The target is a protein from the Parcubacteria group, annotated as containing a tetrapyrrole biosynthesis glutamyl-tRNA reductase dimerisation domain. The site is mostly helical, with exposed hydrophobic side chains among polar and charged ones.

Target sequence: MTQNSDLLKKNILVELGLQDLAHERQLELLNKMSDLIQKRVLLRVIKSLSVAEKEEFDKLLGKENPQEIYRYLIAKVPNIEEITDEEVINFKEEIIEHVKSLNF

The starting binder is an antibody Fv: VH: EVQLVESGAEVKKPGSSVKVSCKASGDTSRRYIISWVRQAPGQGLEWMGGILTIFGVTNYAQKFQGRVTITADESTSTAYMELSSLRSEDTAVYYCARFRLFLFGSGTGYIDEAVWGQGTTVTVSS VL: QSALTQPASVSGSLGQSVTISCTGSSSLFGSNTYISWYQQHPGKAPNLMIYDTYRQPGVSNRFSGSKSGNTASLTISGLQAEDEADYYCSSFELFSPEVFGGGTKLTVL

Backbone model:
């Protein structure tokens, strides 16, 4: 059945040719991709914070309370959702292009 | 505020298919998990499958593998679940649920919003 | 039988506390899993109350969740009539199938 969905065309495991890996290996890779995206977003967010705000944010990260981190970031970084969406898209494009270049 | 509205109730014959839609209003972020959960009369909740929109990755419960297809159309903010080869035991209320990911925090993601649709009753009878 | 085990029912008197347990295999309680609690009133959709240990917006602080080993617990203090409902735990890991418990019917006496 043909599905008209951009999300299906952008299934990153299929795009990378990794859909046949063992399930555990697929999970490991997806978790690594999520972690890398998270780090890229963090770097952009930190650059937009003042020195005082960086200090406050570092303390919040140390407490590992996602609700407090979320409230802080949406208050201080009004474009946080846009930054996050951009990094997701950029990361997917970069890794797909990289893998395609290796199959030459 | 995000709300999910599912398509209307359906009465189906055994062997046919049903496609339930789930339309979201509000937020246009691309960072969602859309899950489909059903509940037969007097029974508990049963996860059928879901899609993680940031990677386009679908996962299906083993029980439904091969019969269920879950898709999402971001341009219309609508998710779909199609279940084929219907049997009487597929009679249930079918829920969609949308979970927004916030990528900071412990683990691979924090859920900062969870919204459920009102449910779609699908009755399979001859 | 559900892979997450909950008691079929629990009861408590108004104003008392009740605890609902949720037990499963170590794979359902791994380091990247989130054990959630849902409340469902008759004829209504489930409502996410607790995500791992975090109460959702609008959820009373009478509801608390905890996790230790392969067991998660939902504690409801100060029981009220509206707390009478079905309660489900679930084990969620990003990129993995979600698993629901069999459900627990809470009766408020």
């Amino acid at each position: 059945m043909t599905q008209n969905s951009d999300l299906l065309k952008k299934n990153i495991l299929v795009e990378l040719g990794l859909q046949d890996l063992a399930h555990e290996r697929q999970l490991e890779l997806l978790n690594k991709m999520s972690d890398l995206i998270q780090k890229r977003v963090l770097l952009r967010v930190i650059k937009s914070l003042s020195v005082a705000e960086k200090e406050e944010f570092d303390k919040l990260l140390g407490k590992e309370n996602p609700q407090e981190i979320y409230r802080y970031l949406i208050a201080k970084v009004p474009n946080i959702e846009e930054i996050t969406d951009e990094e997701v898209i950029n990361f997917k494009e970069e890794i797909i292009e990289h893998v395609k270049s290796l199959n030459f | 505020e995000v709300q999910l509205v599912e398509s209307g109730a359906e009465v189906k014959k055994p062997g046919s298919s049903v496609k339930v839609s789930c339309k979201a209003s509000g937020d246009t972020s691309r960072r969602y998990i859309i899950s489909w959960v059903r509940q037969a009369p007097g029974q508990g909740l049963e996860w059928m499958g879901g899609i993680l929109t940031i990677f386009g990755v679908t996962n299906y419960a083993q029980k439904f593998q091969g019969r269920v297809t879950i898709t999402a159309d971001e341009s219309t903010s609508t998710a779909y679940m199609e279940l084929s080869s219907l049997r009487s035991e597929d009679t249930a209320v079918y829920y969609c649920a949308r979970f927004r990911l916030f990528l900071f925090g412990s683990g691979t993601g924090y859920i900062d919003e969870a919204v459920w649709g009102q449910g779609t009753t699908v009755t399979v009878s001859s | 039988q559900s892979a997450l085990t909950q008691p079929a029912s629990v009861s408590g008197s108004l104003g008392q506390s009740v605890t609902i347990s949720c037990t499963g295999s170590s794979s359902l309680f791994g380091s990247n899993t989130y054990i959630s609690w849902y409340q469902q009133h008759p004829g209504k959709a489930p409502n996410l109350m607790i995500y791992d240990t975090y109460r959702q917006p609008g959820v009373s602080n009478r509801f608390s969740g905890s996790k230790s080993g392969n067991t998660a617990s939902l504690t409801i203090s100060g029981l009220q009539a509206e707390d009478e409902a079905d309660y489900y735990c679930s084990s969620f890991e990003l990129f993995s199938p979600e698993v629901f418990g069999g459900g627990t019917k809470l009766t408020v006496l």

Binder residues are marked HC (heavy chain) or LC (light chain) and numbered sequentially along each chain; unmarked residues belong to the target. All structures and binding outcomes here are computed, and none has been measured. Each design is compared with the baseline, the best design so far.

We begin with HC Tyr110Phe and LC Tyr54Phe. Both tyrosines rest against Pro66, and the HC ring also meets Gln67. Predicted binding is about the same. The phenylalanines keep these contacts and LC Phe54 adds Asn65 and Gln67, suggesting that neither hydroxyl is essential.

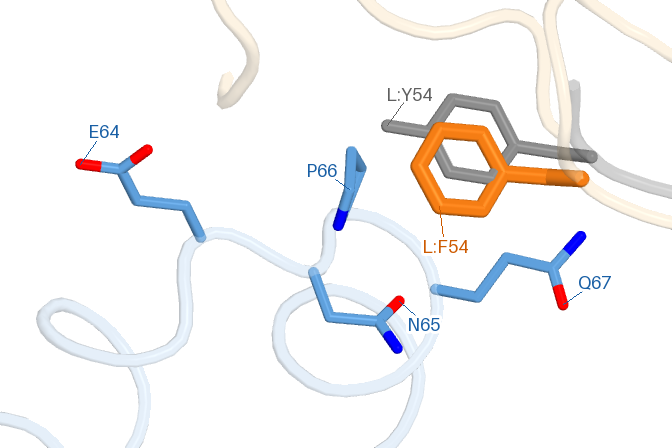
LC Tyr54Phe, with the old side chain in gray, the new one in orange and target residues Glu64 to Gln67 in blue. Throughout, dashed lines are the polar contacts of just the one model drawn; the discussion ignores those that don't recur across predictions.

Next comes HC Phe55Leu/Thr108Tyr with LC Glu93Thr. HC Phe55 lies among Ile12, Leu30, Met33 and Ile37, with a backbone hydrogen bond to Ile12. HC Thr108 touches Asn31, and LC Glu93 has no consistent partner. Predicted affinity decreases, and the complex cannot be modelled reliably. Losing the aromatic ring is a plausible cause, although three residues change together.

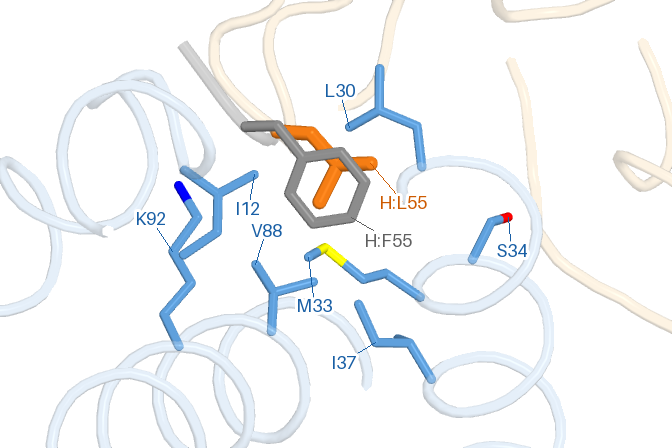
HC Phe55Leu with target Ile12, Leu30, Met33 and Ile37.

HC Phe55Met/Gly56Ala/Tyr110Phe alters the same phenylalanine, the glycine grazing Lys10 and Asn11, and the tyrosine on Pro66 and Gln67. This design is expected to be a weaker binder, and its placement is uncertain. Since HC Tyr110Phe is tolerated in the first design, suspicion falls on the other two replacements.

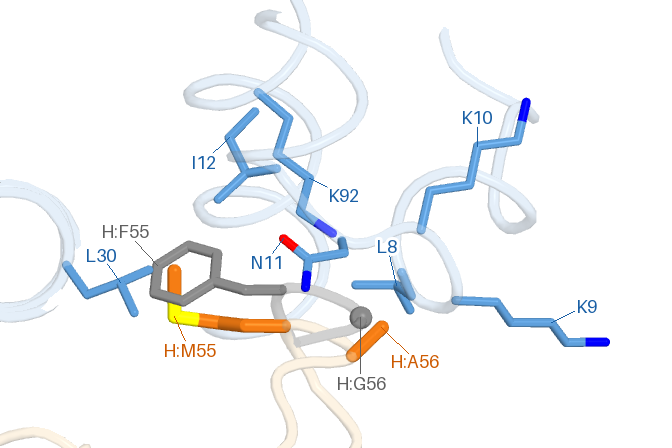
HC Phe55Met/Gly56Ala with target Lys10, Asn11, Ile12 and Leu30.

Now consider HC Thr108His/Tyr110Thr with LC Leu94Tyr. The old HC residues touch Asn31 and the Pro66–Gln67 pair, respectively, while the leucine brushes Ser34. The predicted effect is neutral. HC Thr110 still meets Pro66, HC His108 makes only glancing contacts and LC Tyr94 finds no regular partner. A ring at HC position 110 appears optional here.

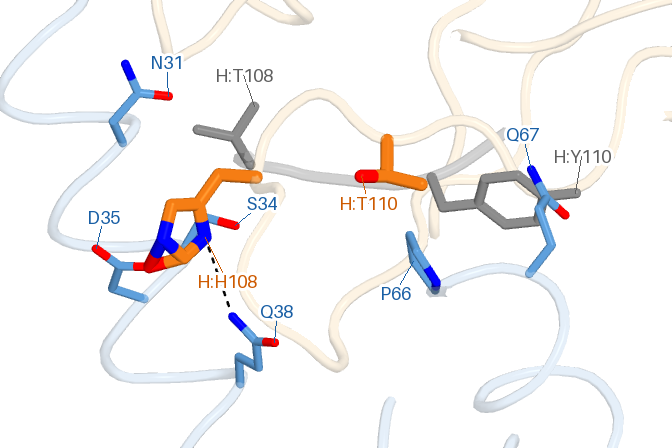
HC Thr108His/Tyr110Thr with target Asn31, Gln38, Pro66 and Gln67.

HC Arg30Lys/Gly56Asp changes an arginine lightly touching Asp85 and Ile89, and the glycine beside Lys10 and Asn11. Predicted binding is weaker, with no dependable model of the contacts. Both designs replacing HC Gly56 lose ground, so the loop may need glycine's small size or flexibility, though neither tests it alone.

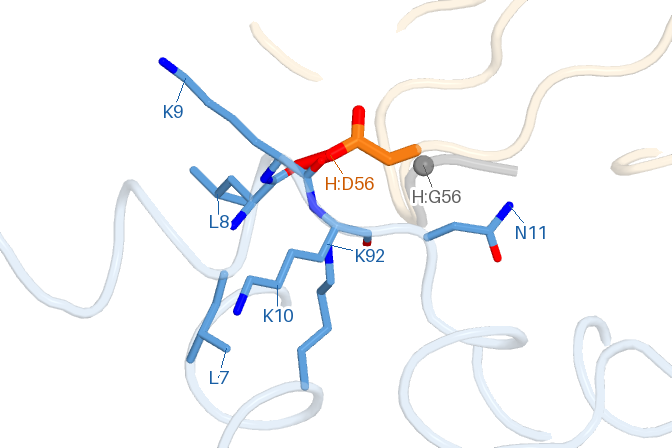
HC Gly56Asp with target Lys10, Asn11 and Lys92.

In HC Phe104Trp with LC Arg55Lys, the original phenylalanine sits against Val41, Leu42 and Leu73, and the arginine is linked to Gln67 by a backbone hydrogen bond. Predicted affinity is essentially unchanged. The tryptophan reaches Leu42, Phe57, Leu61 and Ile69, while the lysine only skims Gln67. The larger ring seems to trade one hydrophobic surface for another.

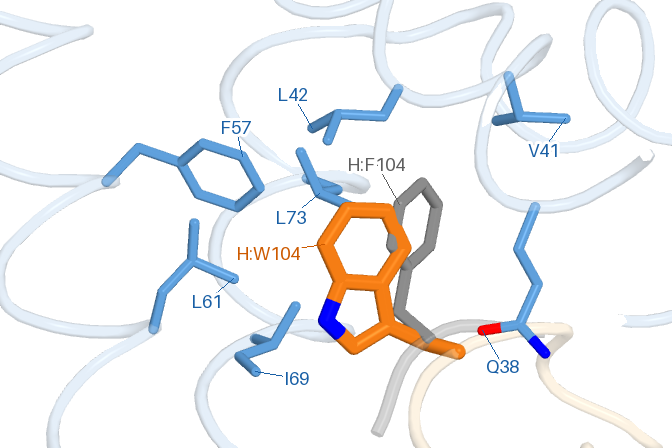
HC Phe104Trp with target Leu42, Phe57, Leu61 and Ile69.

HC Leu103Asn/Phe104Val replaces that phenylalanine and the adjacent leucine, which contacts Thr84 and has a backbone hydrogen bond with Gln38. The predicted effect is negative, and no trustworthy bound arrangement emerges. One side chain turns polar and the other shrinks, probably leaving this loop, CDR-H3, too little hydrophobic surface.

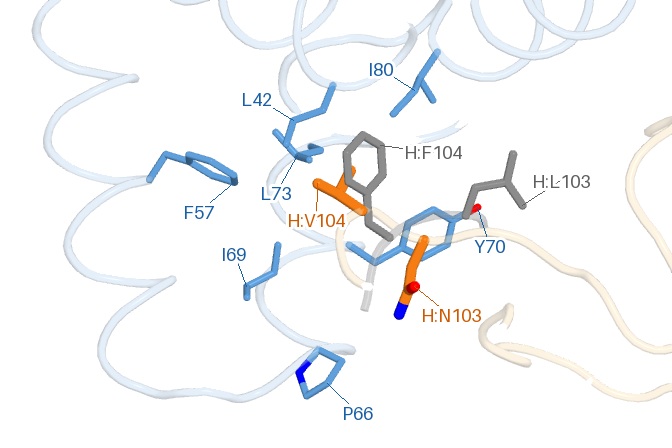
HC Leu103Asn/Phe104Val with target Leu42, Ile69, Tyr70 and Leu73.

HC Leu103Phe/Gly109Phe changes the same leucine and a glycine with no regular target contact. This design is expected to be a stronger binder and becomes the baseline. HC Phe103 lies against Gln38, whereas HC Phe109 has no consistent partner in this model. HC Phe104 leaves Leu42 and Leu73 for Pro66, and hydrogen bonds appear from the HC Gly107 backbone to Gln38 and from HC Asp112 to Tyr70. The added rings may reshape the loop, but their contributions cannot be separated.

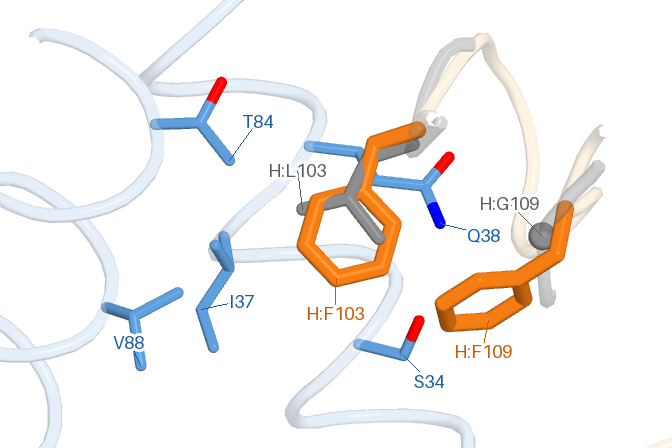
HC Leu103Phe/Gly109Phe with target Ile37, Gln38 and Thr84.

On this baseline, HC Ser106Ile replaces a serine that grazes Asp35 and Gln38. Predicted binding holds level. The isoleucine reaches Glu64, but the bond from HC Gly107 to Gln38 disappears, so gain and loss may cancel.

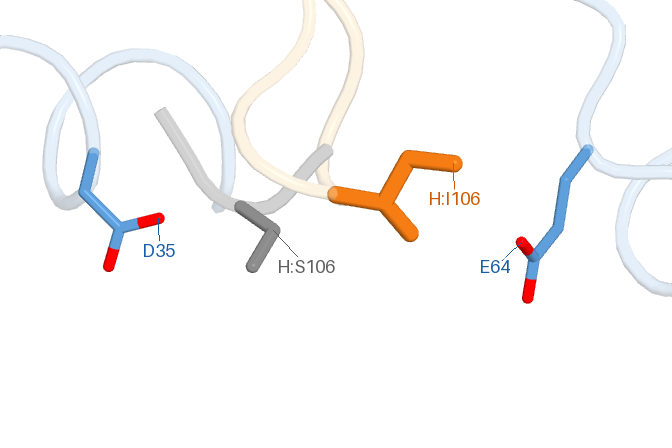
HC Ser106Ile with target Asp35 and Glu64.

HC Leu52Asp with LC Leu28Asp/Pro57Ser changes three residues that make no sustained contact with the target. Predicted affinity increases greatly, and all three replacements are carried forward. The new residues do not engage the target either. HC Phe55 gains Lys92, while HC Ile54 loses Val88 and LC Phe95 loses Asn31. These shifts do not explain so large a gain; an indirect effect on loop shape is possible.

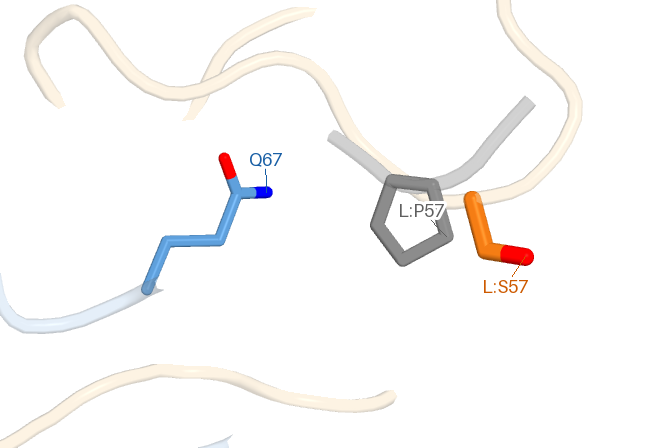
LC Pro57Ser with target Gln67.

Take next HC Val57Ile/Thr108Tyr with LC Glu93Pro. The valine contacts Leu30, the threonine has a backbone hydrogen bond with Gln38, and the glutamate brushes Leu27 and Asn31. Predicted binding is much weaker. HC Ile57 adds Leu13, but HC Tyr108 gives up Gln38 for Pro66, and LC Pro93 loses touch with the target. The lost bond or proline's constrained backbone could be responsible.

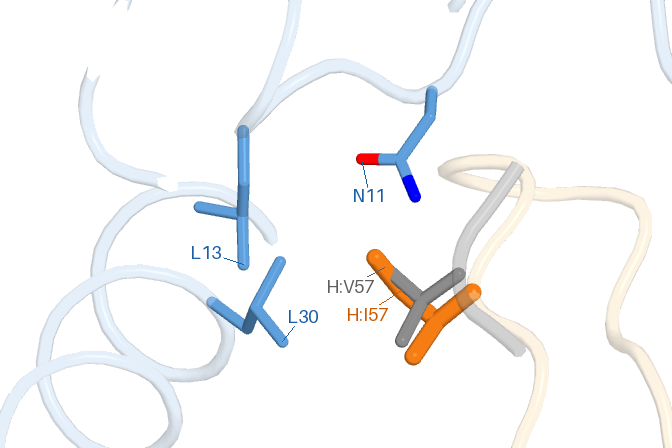
HC Val57Ile with target Asn11, Leu13 and Leu30.

HC Phe55Gln/Phe104Asn/Gly107Gln replaces the ring in the Ile12 pocket, the ring now on Pro66 and Ile69, and a glycine skimming Asp35 and Gln38. The predicted effect is strongly negative. HC Gln55 keeps the backbone bond to Ile12 and adds a hydrogen bond to the Leu30 backbone, yet loses Ser34, Ile37 and Lys92. HC Asn104 retains only Pro66, and HC Gln107 meets Asp35. Polar amides probably cannot make up for the hydrophobic packing of the rings.

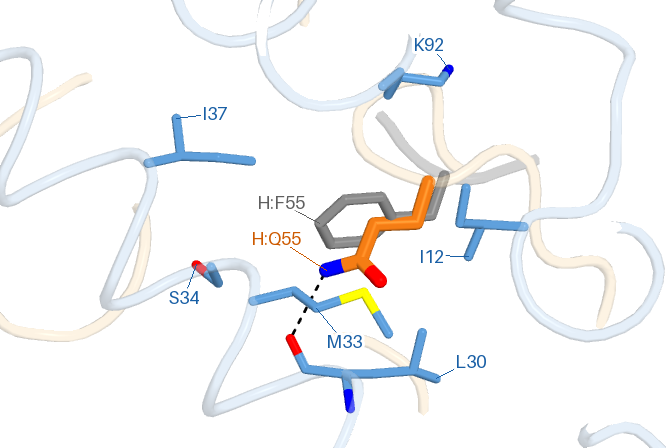
HC Phe55Gln with target Ile12, Leu30, Met33 and Ile37.

LC Thr33Val swaps a hydroxyl for a methyl group on a residue with no stable target contact. Predicted affinity stays about the same. The valine also lacks a partner, which likely explains the indifference.

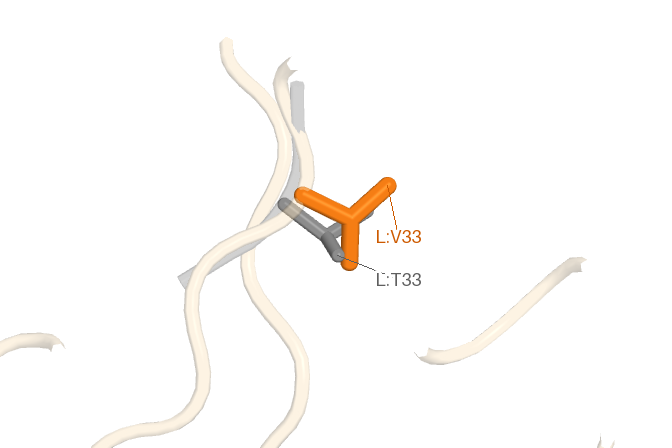
LC Thr33Val, with no target residue near enough to draw.

In HC Phe102Tyr/Gly105Leu, the old ring touches Tyr70, Leu73 and Ile80, and the glycine backbone bonds to Gln38. Predicted binding is little changed. HC Leu105 gives up that bond but reaches Leu42, Leu61 and Ile69, while HC Tyr102 keeps only Tyr70 and HC Asp112 loses its bond there. New packing may simply offset the losses.

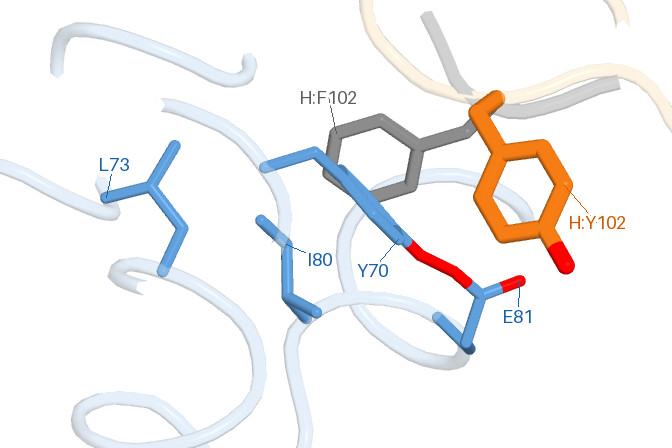
HC Phe102Tyr with target Tyr70, Leu73, Ile80 and Glu81.

HC Thr58Ile changes a residue in marginal contact with Asn11. The predicted effect is positive, making this the new baseline. The isoleucine's own contact remains marginal, but HC Ile54 regains Val88, HC Arg100 hydrogen-bonds to Tyr70 and HC Phe103 reaches Leu42. Some contacts vanish, including those of HC Tyr110 with Gln67 and Tyr70. This single replacement seems to act indirectly, perhaps by adjusting how its loop, CDR-H2, sits.

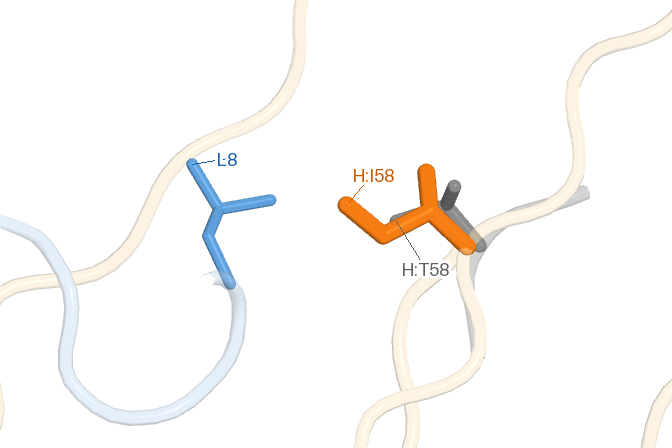
HC Thr58Ile with target Leu8.

HC Phe55Tyr adds a hydroxyl to the ring enclosed by Ile12, Leu30, Met33, Ser34, Ile37 and Lys92. Predicted affinity decreases sharply. The tyrosine hydrogen-bonds to Ser34 and still touches Ile37, but the binder shifts, losing the rest of the pocket and the backbone bond to Ile12. The pocket apparently has no room for a polar tip on the ring. Together with the leucine, methionine and glutamine designs, this suggests a specific preference for phenylalanine.

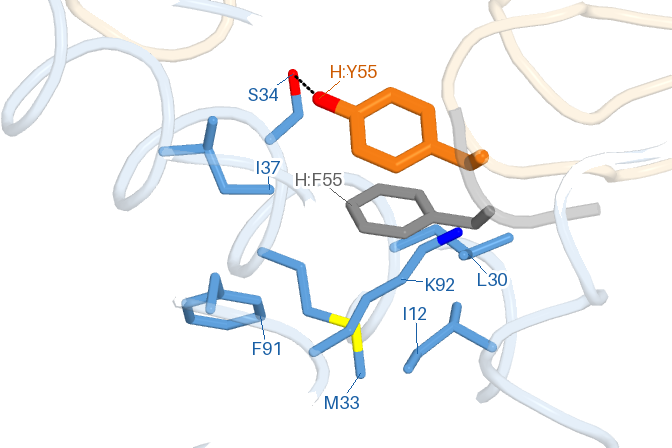
HC Phe55Tyr with target Ile12, Met33, Ser34 and Ile37.

HC Arg31Asp/Thr53Met replaces an arginine that forms salt bridges with Glu81 and Asp85 and rests on Thr84, plus a threonine grazing Leu7 and Lys92. This design is expected to be a much weaker binder. HC Asp31 places a negative charge near Asp85, and HC Met53 has no lasting contact. Turning attraction into repulsion is the likelier cause, though it is not tested alone.

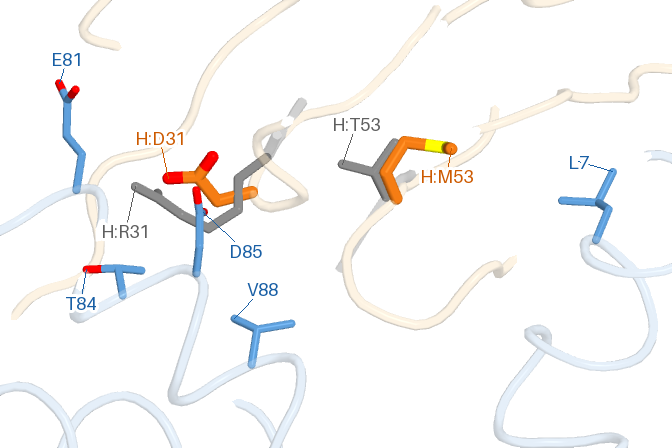
HC Arg31Asp/Thr53Met with target Leu7, Glu81, Thr84 and Asp85.

HC Ser106Gly with LC Glu93Tyr changes the serine near Asp35 and Gln38 and a glutamate now resting on Leu27. Predicted binding is weaker. LC Tyr93 keeps Leu27 and hydrogen-bonds to Asn31, but HC Gly106 has no regular contact and HC Gly107 loses its backbone bond to Asp35. Another glycine may loosen the loop, although the tyrosine could also contribute.

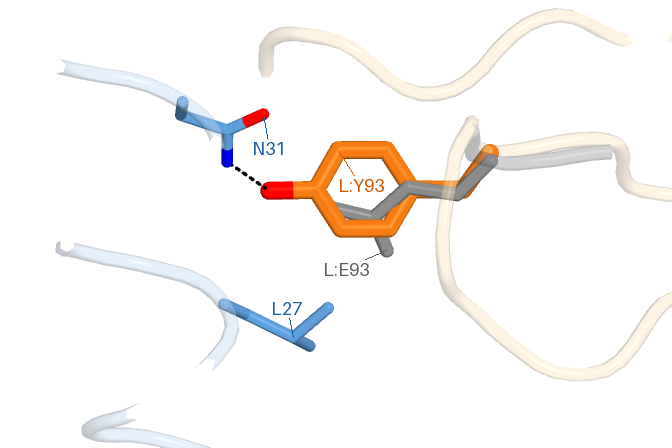
LC Glu93Tyr with target Leu27 and Asn31.

The best design overall carries HC Leu52Asp/Thr58Ile/Leu103Phe/Gly109Phe and LC Leu28Asp/Pro57Ser. Its interface is modelled with confidence, and its predicted binding is much stronger than that of the starting Fv.

Final sequence: VH: EVQLVESGAEVKKPGSSVKVSCKASGDTSRRYIISWVRQAPGQGLEWMGGIDTIFGVINYAQKFQGRVTITADESTSTAYMELSSLRSEDTAVYYCARFRLFFFGSGTFYIDEAVWGQGTTVTVSS VL: QSALTQPASVSGSLGQSVTISCTGSSSDFGSNTYISWYQQHPGKAPNLMIYDTYRQSGVSNRFSGSKSGNTASLTISGLQAEDEADYYCSSFELFSPEVFGGGTKLTVL

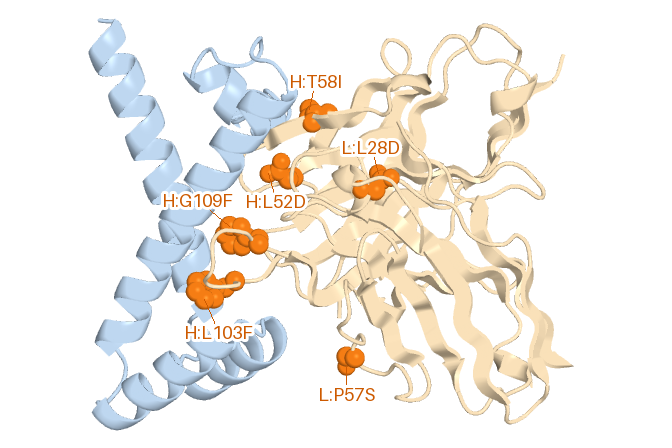
The whole final complex, with the target pale blue, the binder pale orange and side chains that differ from the start as orange spheres.

For this target, the predictions most clearly favor phenylalanine at HC position 55, filling the pocket around Ile12, Leu30, Met33 and Ile37. Hydrophobic HC Ile54, HC Val57 and LC Phe95 cover the surrounding surface, and HC Gly56 is best kept small. The acidic patch at Glu81 and Asp85 suits positive side chains, supplied by HC Arg31 and HC Arg100.

In CDR-H3, the models favor aromatic residues at HC positions 102 to 104 and 109, which together cover Gln38, Val41, Leu42, Pro66, Tyr70, Leu73 and Thr84. Backbone hydrogen bonds tie the same loop to Ser34, Asp35 and Gln38. Positions with little direct contact matter too: HC Ile58 is favored, as are HC Asp52, LC Asp28 and LC Ser57 taken together. The predictions argue against replacing HC Phe55, placing a negative charge at HC position 31, or making HC positions 103 and 104 smaller and more polar.